Client: How does a nanobody grip a mostly helical surface that mixes oily side chains with positively charged ones? The target is a Vps16 N-terminal domain-containing protein from Meloidogyne, possibly just one domain of it.

Target sequence: MNIAVDQCLSVAAHHFDSKLQKQLLKAASIGMRRCQRPYDADKFVRICRLLRVLNALRLMGIPLTFTQLEELSPASIVDRLVVLGHWPMAVKLCEFLEINSKEGVYKVIAHWCLAMMTTFKEQNRDSESANAHRIAELAQRLISRLRQYPAISYADVAEMASRQGLPALAEILLDLETNVADK

Starting nanobody: DVQLVESGGGLVQPGGSLRLSCAASGRTVSNYTMGWFRQAPGKAREFVVAIERFGFTLDAVSLEGRFTISRDNAKNTVYLQINSLRPEDTAVYYCASSDNPRYYDPDNPDWYDYWGQGTLVTVSS

Consultant: It has to cover the oily parts without leaving charges buried and unpaired. Every structure and outcome here is computed rather than measured. Numbering runs sequentially along each chain, not by an antibody scheme. Each design is compared with the baseline, the best so far.

Client: What happens with serine in place of Phe54, in the binder's CDR2?

Consultant: Predicted affinity decreases sharply, and no reliable pose emerges. The ring lies against the target's Met60, Met89 and Lys92. Small, polar serine probably leaves those methionines uncovered, with nothing else in this design to fill in.

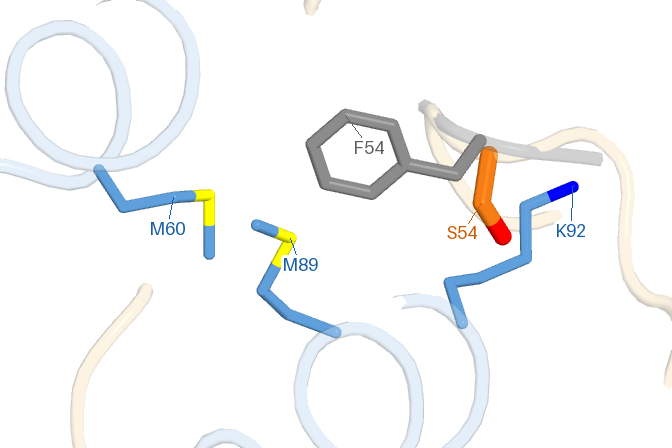
Serine in place of Phe54, laid onto the baseline pose near target Met60, Met89 and Lys92, with the old side chain gray, the new one orange and target residues blue. Only one of the repeated predictions is pictured each time, with dashes for its possible hydrogen bonds; only those that persist from model to model count as bonds in the text.

Client: And aspartate in place of Glu52, in the same loop?

Consultant: It scores below the baseline. Glutamate rests on the target's Pro88, while the shorter aspartate hydrogen-bonds to its His86. The pose shifts, and the binder's Asp59 loses its salt bridge to target Arg147, while Leu58 and Val61 give up packing along that helix. Those losses seem to outweigh the new contacts.

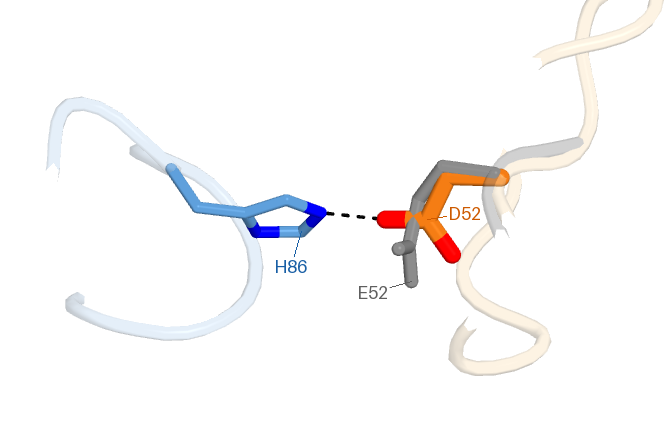
Aspartate in place of Glu52 near target His86, with the old binder laid onto the new pose.

Client: What about aspartate in place of Thr57, also in CDR2?

Consultant: Predicted binding is much weaker, with no dependable pose. Thr57 hydrogen-bonds through its backbone to the target's Gln148. Aspartate could in principle do the same, so the contacts don't explain this result.

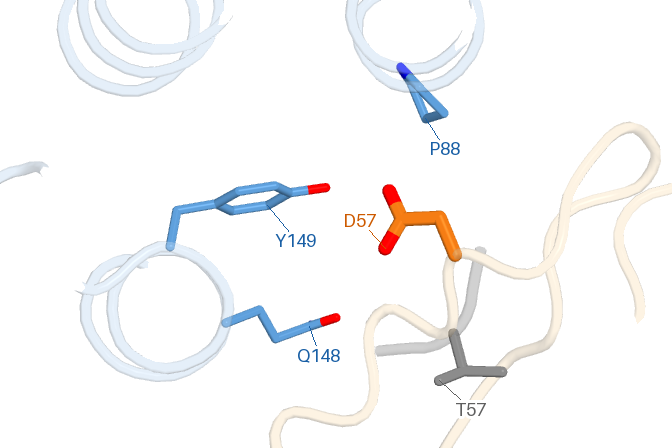
Aspartate in place of Thr57, laid onto the baseline pose near target Pro88, Gln148 and Tyr149.

Client: Suppose CDR2 has phenylalanine in place of Arg53, together with serine in place of Phe54?

Consultant: Predicted affinity increases, and this pair becomes the baseline. Arg53 only grazes the target's Leu59 and Met60, whereas Phe53 packs against both, and Ser54 keeps contact with target Lys92. The binder's CDR3 also gains packing on target Leu84, Gly85 and Trp87. Since serine alone fares badly, the new ring plausibly takes over covering the oily patch, though Phe53 is never tried alone.

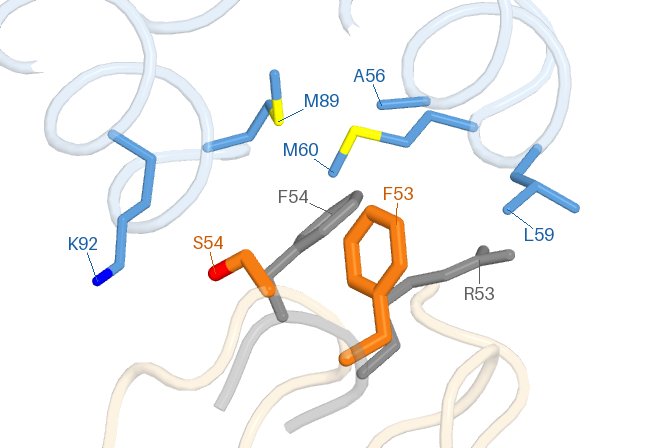
Phenylalanine in place of Arg53 and serine in place of Phe54, near target Leu59, Met60, Met89 and Lys92.

Client: In CDR3, how does glutamate in place of Pro106 fare?

Consultant: It scores far below the baseline and finds no convincing pose. Pro106 only brushes the target's Arg145, so an acid might seem a natural partner. Proline's rigidity may matter more, by shaping the loop between the binder's Asp105 and Asp107.

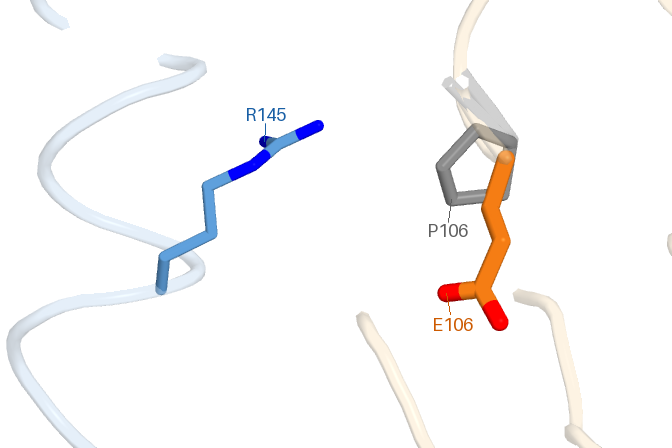
Glutamate in place of Pro106, laid onto the baseline pose near target Arg145.

Client: What of methionine in place of Phe53, with valine in place of Leu58, both in CDR2?

Consultant: Predicted binding is far weaker, and the pose is uncertain. Flexible methionine replaces the flat ring on the target's Leu59 and Met60, and valine shortens the side chain lying on its Ser144 and Arg145. Both stay hydrophobic, so shape may matter, but this design cannot separate them.

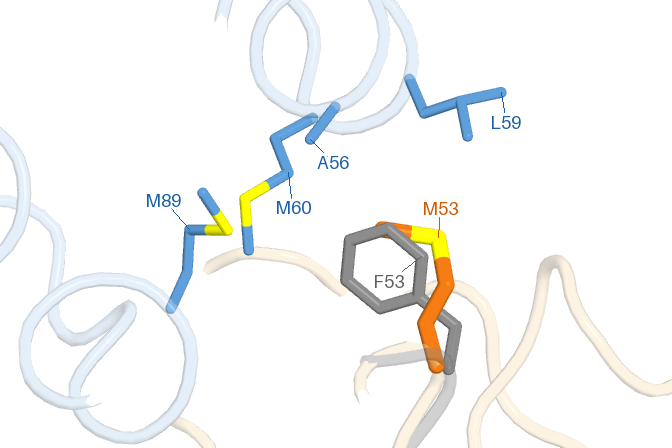
Methionine in place of Phe53, laid onto the baseline pose near target Leu59, Met60 and Met89.

Client: And tyrosine in place of Phe53, with arginine in place of Leu58?

Consultant: Predicted affinity decreases steeply, leaving no trustworthy pose. Tyrosine brings a hydroxyl to the oily patch, and arginine brings positive charge beside the target's Arg145. Either could be responsible.

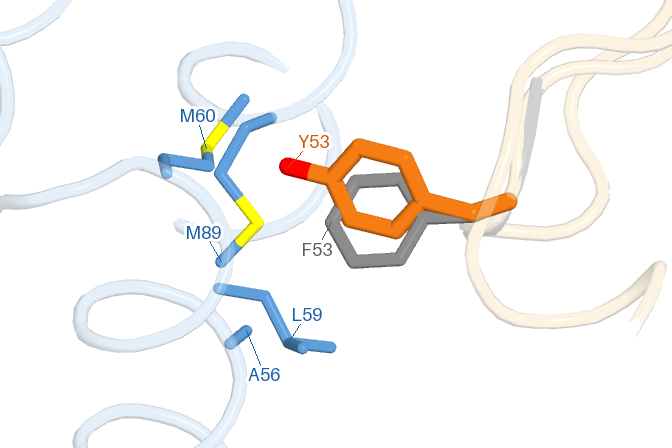
Tyrosine in place of Phe53, laid onto the baseline pose near target Leu59, Met60 and Met89.

Client: What does glutamine in place of Asp105 do in CDR3?

Consultant: That design scores far below the baseline, without a settled pose. Asp105 forms a salt bridge with the target's Arg141. Glutamine can hydrogen-bond but is neutral, which suggests that the charge matters.

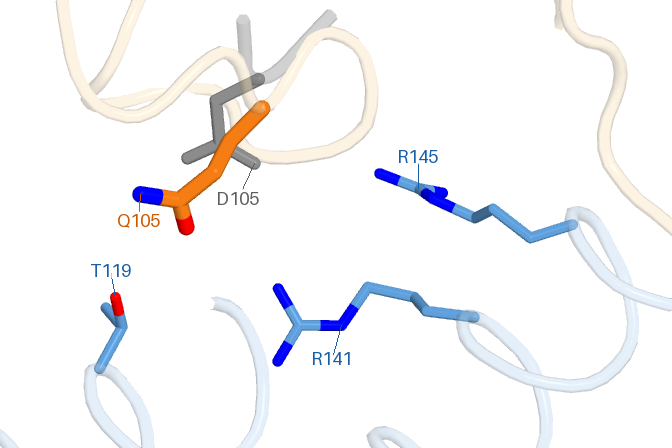
Glutamine in place of Asp105, near target Arg141 and Arg145.

Client: What about aspartate in place of Glu52 on the present baseline?

Consultant: Predicted binding is stronger, so Asp52 is carried forward with Phe53 and Ser54. The shorter acid draws back from the target's Pro88, while the binder's Phe53 loses contact with target Leu59, and Val61 with target Arg147. These contacts don't explain the gain. The same change scores below the starting design earlier, so its effect apparently depends on the neighbouring residues.

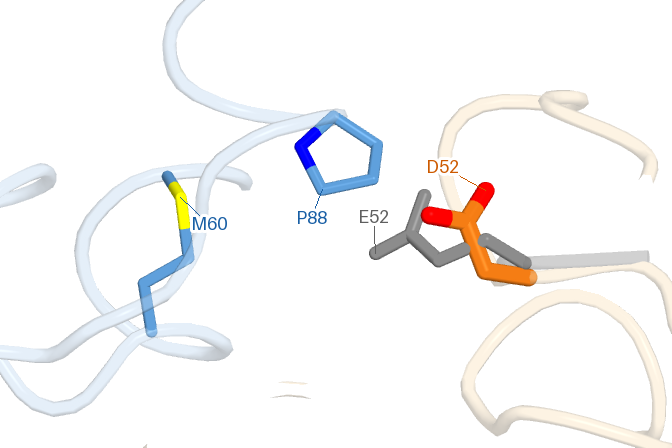
Aspartate in place of Glu52, near target Met60 and Pro88.

Client: And valine in place of Leu58 by itself?

Consultant: Predicted affinity decreases greatly. Leucine packs against the target's Ser144 and Arg145, whereas valine only skims them and Gln148. It seems too short, and may also account for some of the loss when paired with Met53.

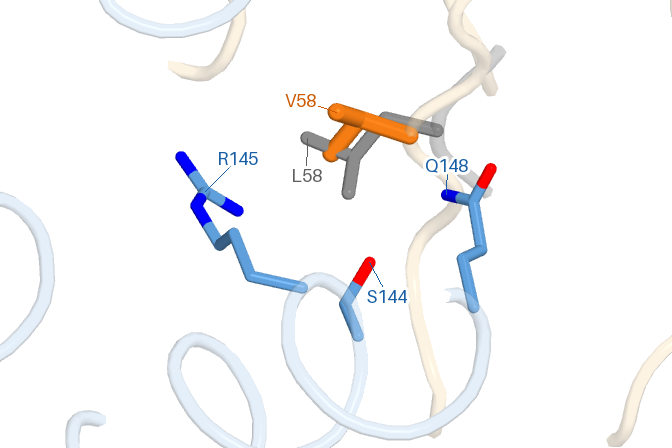
Valine in place of Leu58, near target Ser144, Arg145 and Gln148.

Client: How about proline in place of Tyr104, in CDR3?

Consultant: It scores far below the baseline. Tyrosine nestles against the target's Trp87, Pro88 and Trp112, and makes a backbone-to-backbone hydrogen bond with Gly85. Proline has neither an aromatic ring nor a backbone NH. It keeps Trp87 and reaches target Ala115 and Met116, but the pose shifts, the Gly85 bond disappears, and the binder's Phe53 and Ser54 lose target Met89 and Lys92. The new contacts appear to be poor compensation.

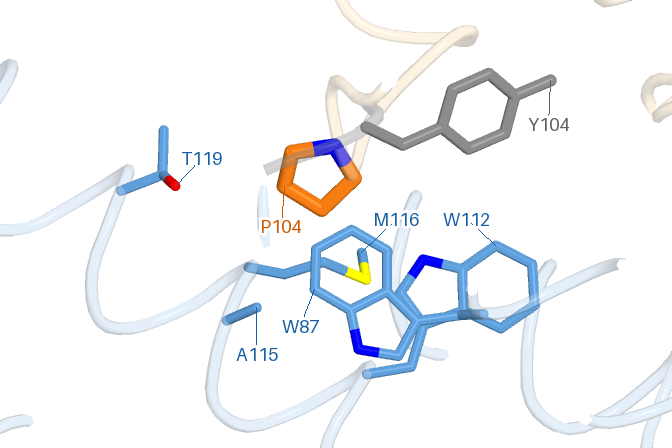
Proline in place of Tyr104 near target Trp87, Trp112, Ala115 and Met116, with the old binder laid onto the new pose.

Client: And phenylalanine in place of Asp105?

Consultant: Predicted binding is much weaker, with no credible pose. Like glutamine, phenylalanine cannot form the salt bridge to the target's Arg141, so both results point to a need for negative charge.

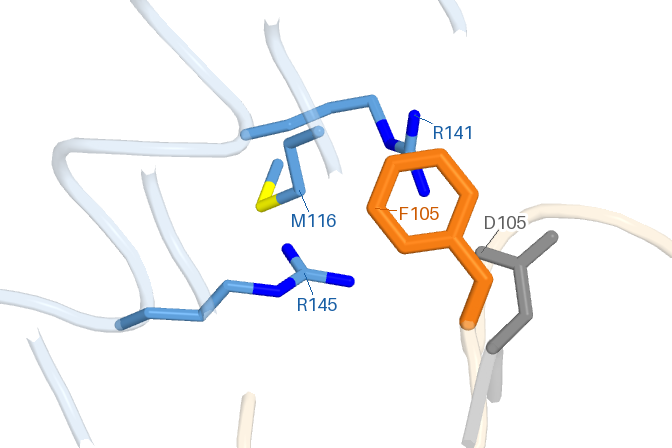
Phenylalanine in place of Asp105, laid onto the baseline pose near target Met116, Arg141 and Arg145.

Client: What if CDR2 has glutamate in place of Asp52 and alanine in place of Phe56?

Consultant: Predicted affinity decreases heavily, and no clear pose remains. Glutamate undoes a favorable change beside the target's Pro88, and alanine removes a ring touching its Pro88, Trp112, Gln148 and Tyr149. An earlier baseline holds its pose with Glu52, so alanine probably contributes, perhaps only in combination.

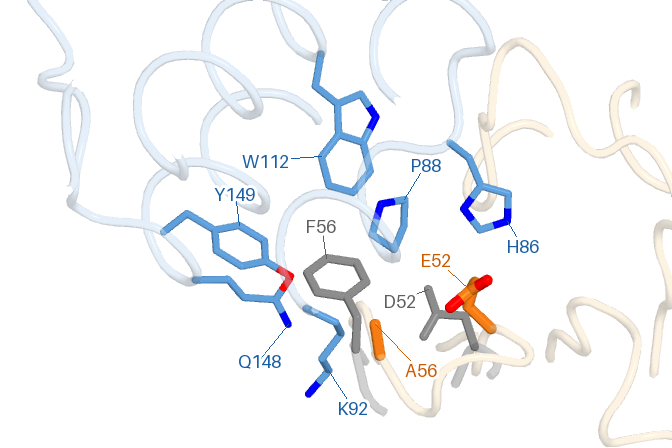
Glutamate in place of Asp52 and alanine in place of Phe56, near target Pro88, Trp112, Gln148 and Tyr149.

Client: What about tryptophan in place of Phe53, with asparagine in place of Asp107 in CDR3?

Consultant: The pair scores far below the baseline and lacks a reliable pose. Tryptophan may be too bulky where Phe53 meets the target's Met60 and Met89, and neutral asparagine forfeits salt bridges to its Arg141 and Arg145. Neither change is isolated.

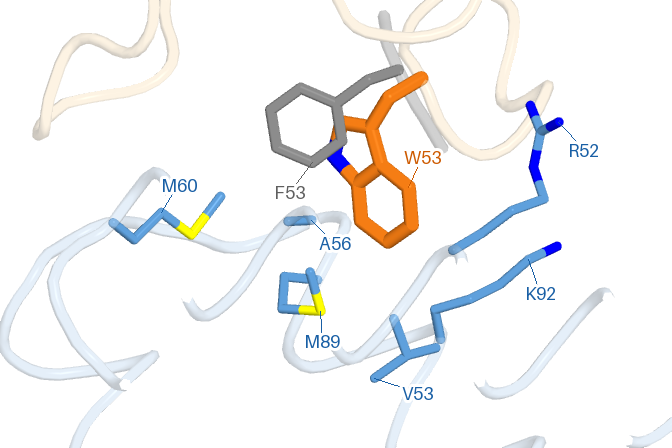
Tryptophan in place of Phe53, laid onto the baseline pose near target Met60, Met89 and Lys92.

Client: And asparagine in place of Phe56, with glycine in place of Arg102 in CDR3?

Consultant: Predicted affinity is essentially unchanged, and the baseline stays. Asn56 makes only glancing contact with the target's Pro88, Gln148 and Tyr149, and Gly102 gives up arginine's packing on its Leu84. Meanwhile the binder's Tyr103 gains a backbone hydrogen bond to target Gly85, and Asp105 a salt bridge to target Arg145, possibly offsetting the losses. So the ring at 56 is dispensable in at least this combination.

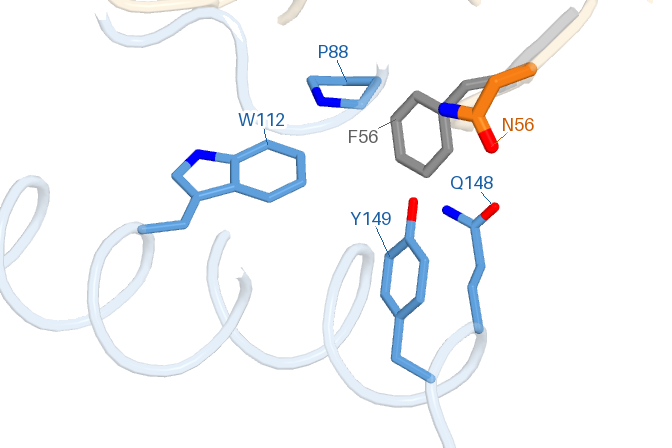
Asparagine in place of Phe56, near target Pro88, Trp112, Gln148 and Tyr149.

Client: Which design comes out best overall?

Consultant: The one with aspartate in place of Glu52, phenylalanine in place of Arg53 and serine in place of Phe54. Its predicted binding is far stronger than the starting design's, with moderate confidence in the modelled interface.

Final nanobody: DVQLVESGGGLVQPGGSLRLSCAASGRTVSNYTMGWFRQAPGKAREFVVAIDFSGFTLDAVSLEGRFTISRDNAKNTVYLQINSLRPEDTAVYYCASSDNPRYYDPDNPDWYDYWGQGTLVTVSS

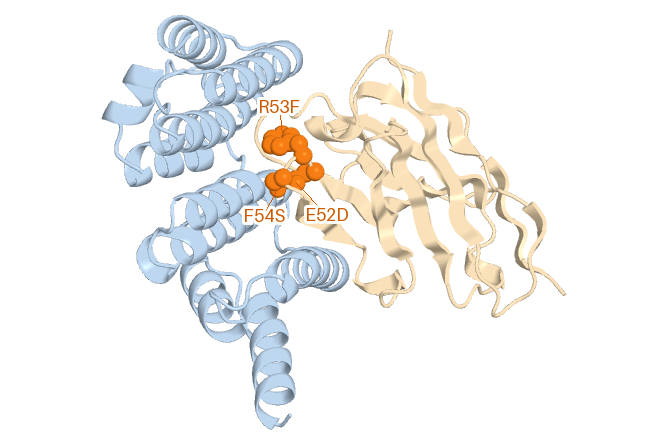
The whole final complex, with the target pale blue, the binder pale orange and the side chains that differ from the start as orange spheres.

Client: So what does this target want from a binder?

Consultant: The predictions favor hydrophobic cover for the target's Met60 and Met89, best supplied here by the binder's Phe53, flanked by Asp52 and Ser54. They favor leucine's reach at binder position 58, against target Ser144 and Arg145, and tyrosine at 104, against target Trp87, Pro88 and Trp112. The binder's acidic Asp59, Asp105 and Asp107 pair with the target's arginines, with the clearest evidence for Asp105. Backbone hydrogen bonds from binder positions 57, 103 and 104 complete the grip, while 56 and 102 tolerate change together.

They disfavor uncovering the methionines, shortening Leu58, neutralizing Asp105, putting proline at 104, or replacing Thr57 or Pro106 with an acid. Other residues at 53 fare poorly too, though only alongside second changes.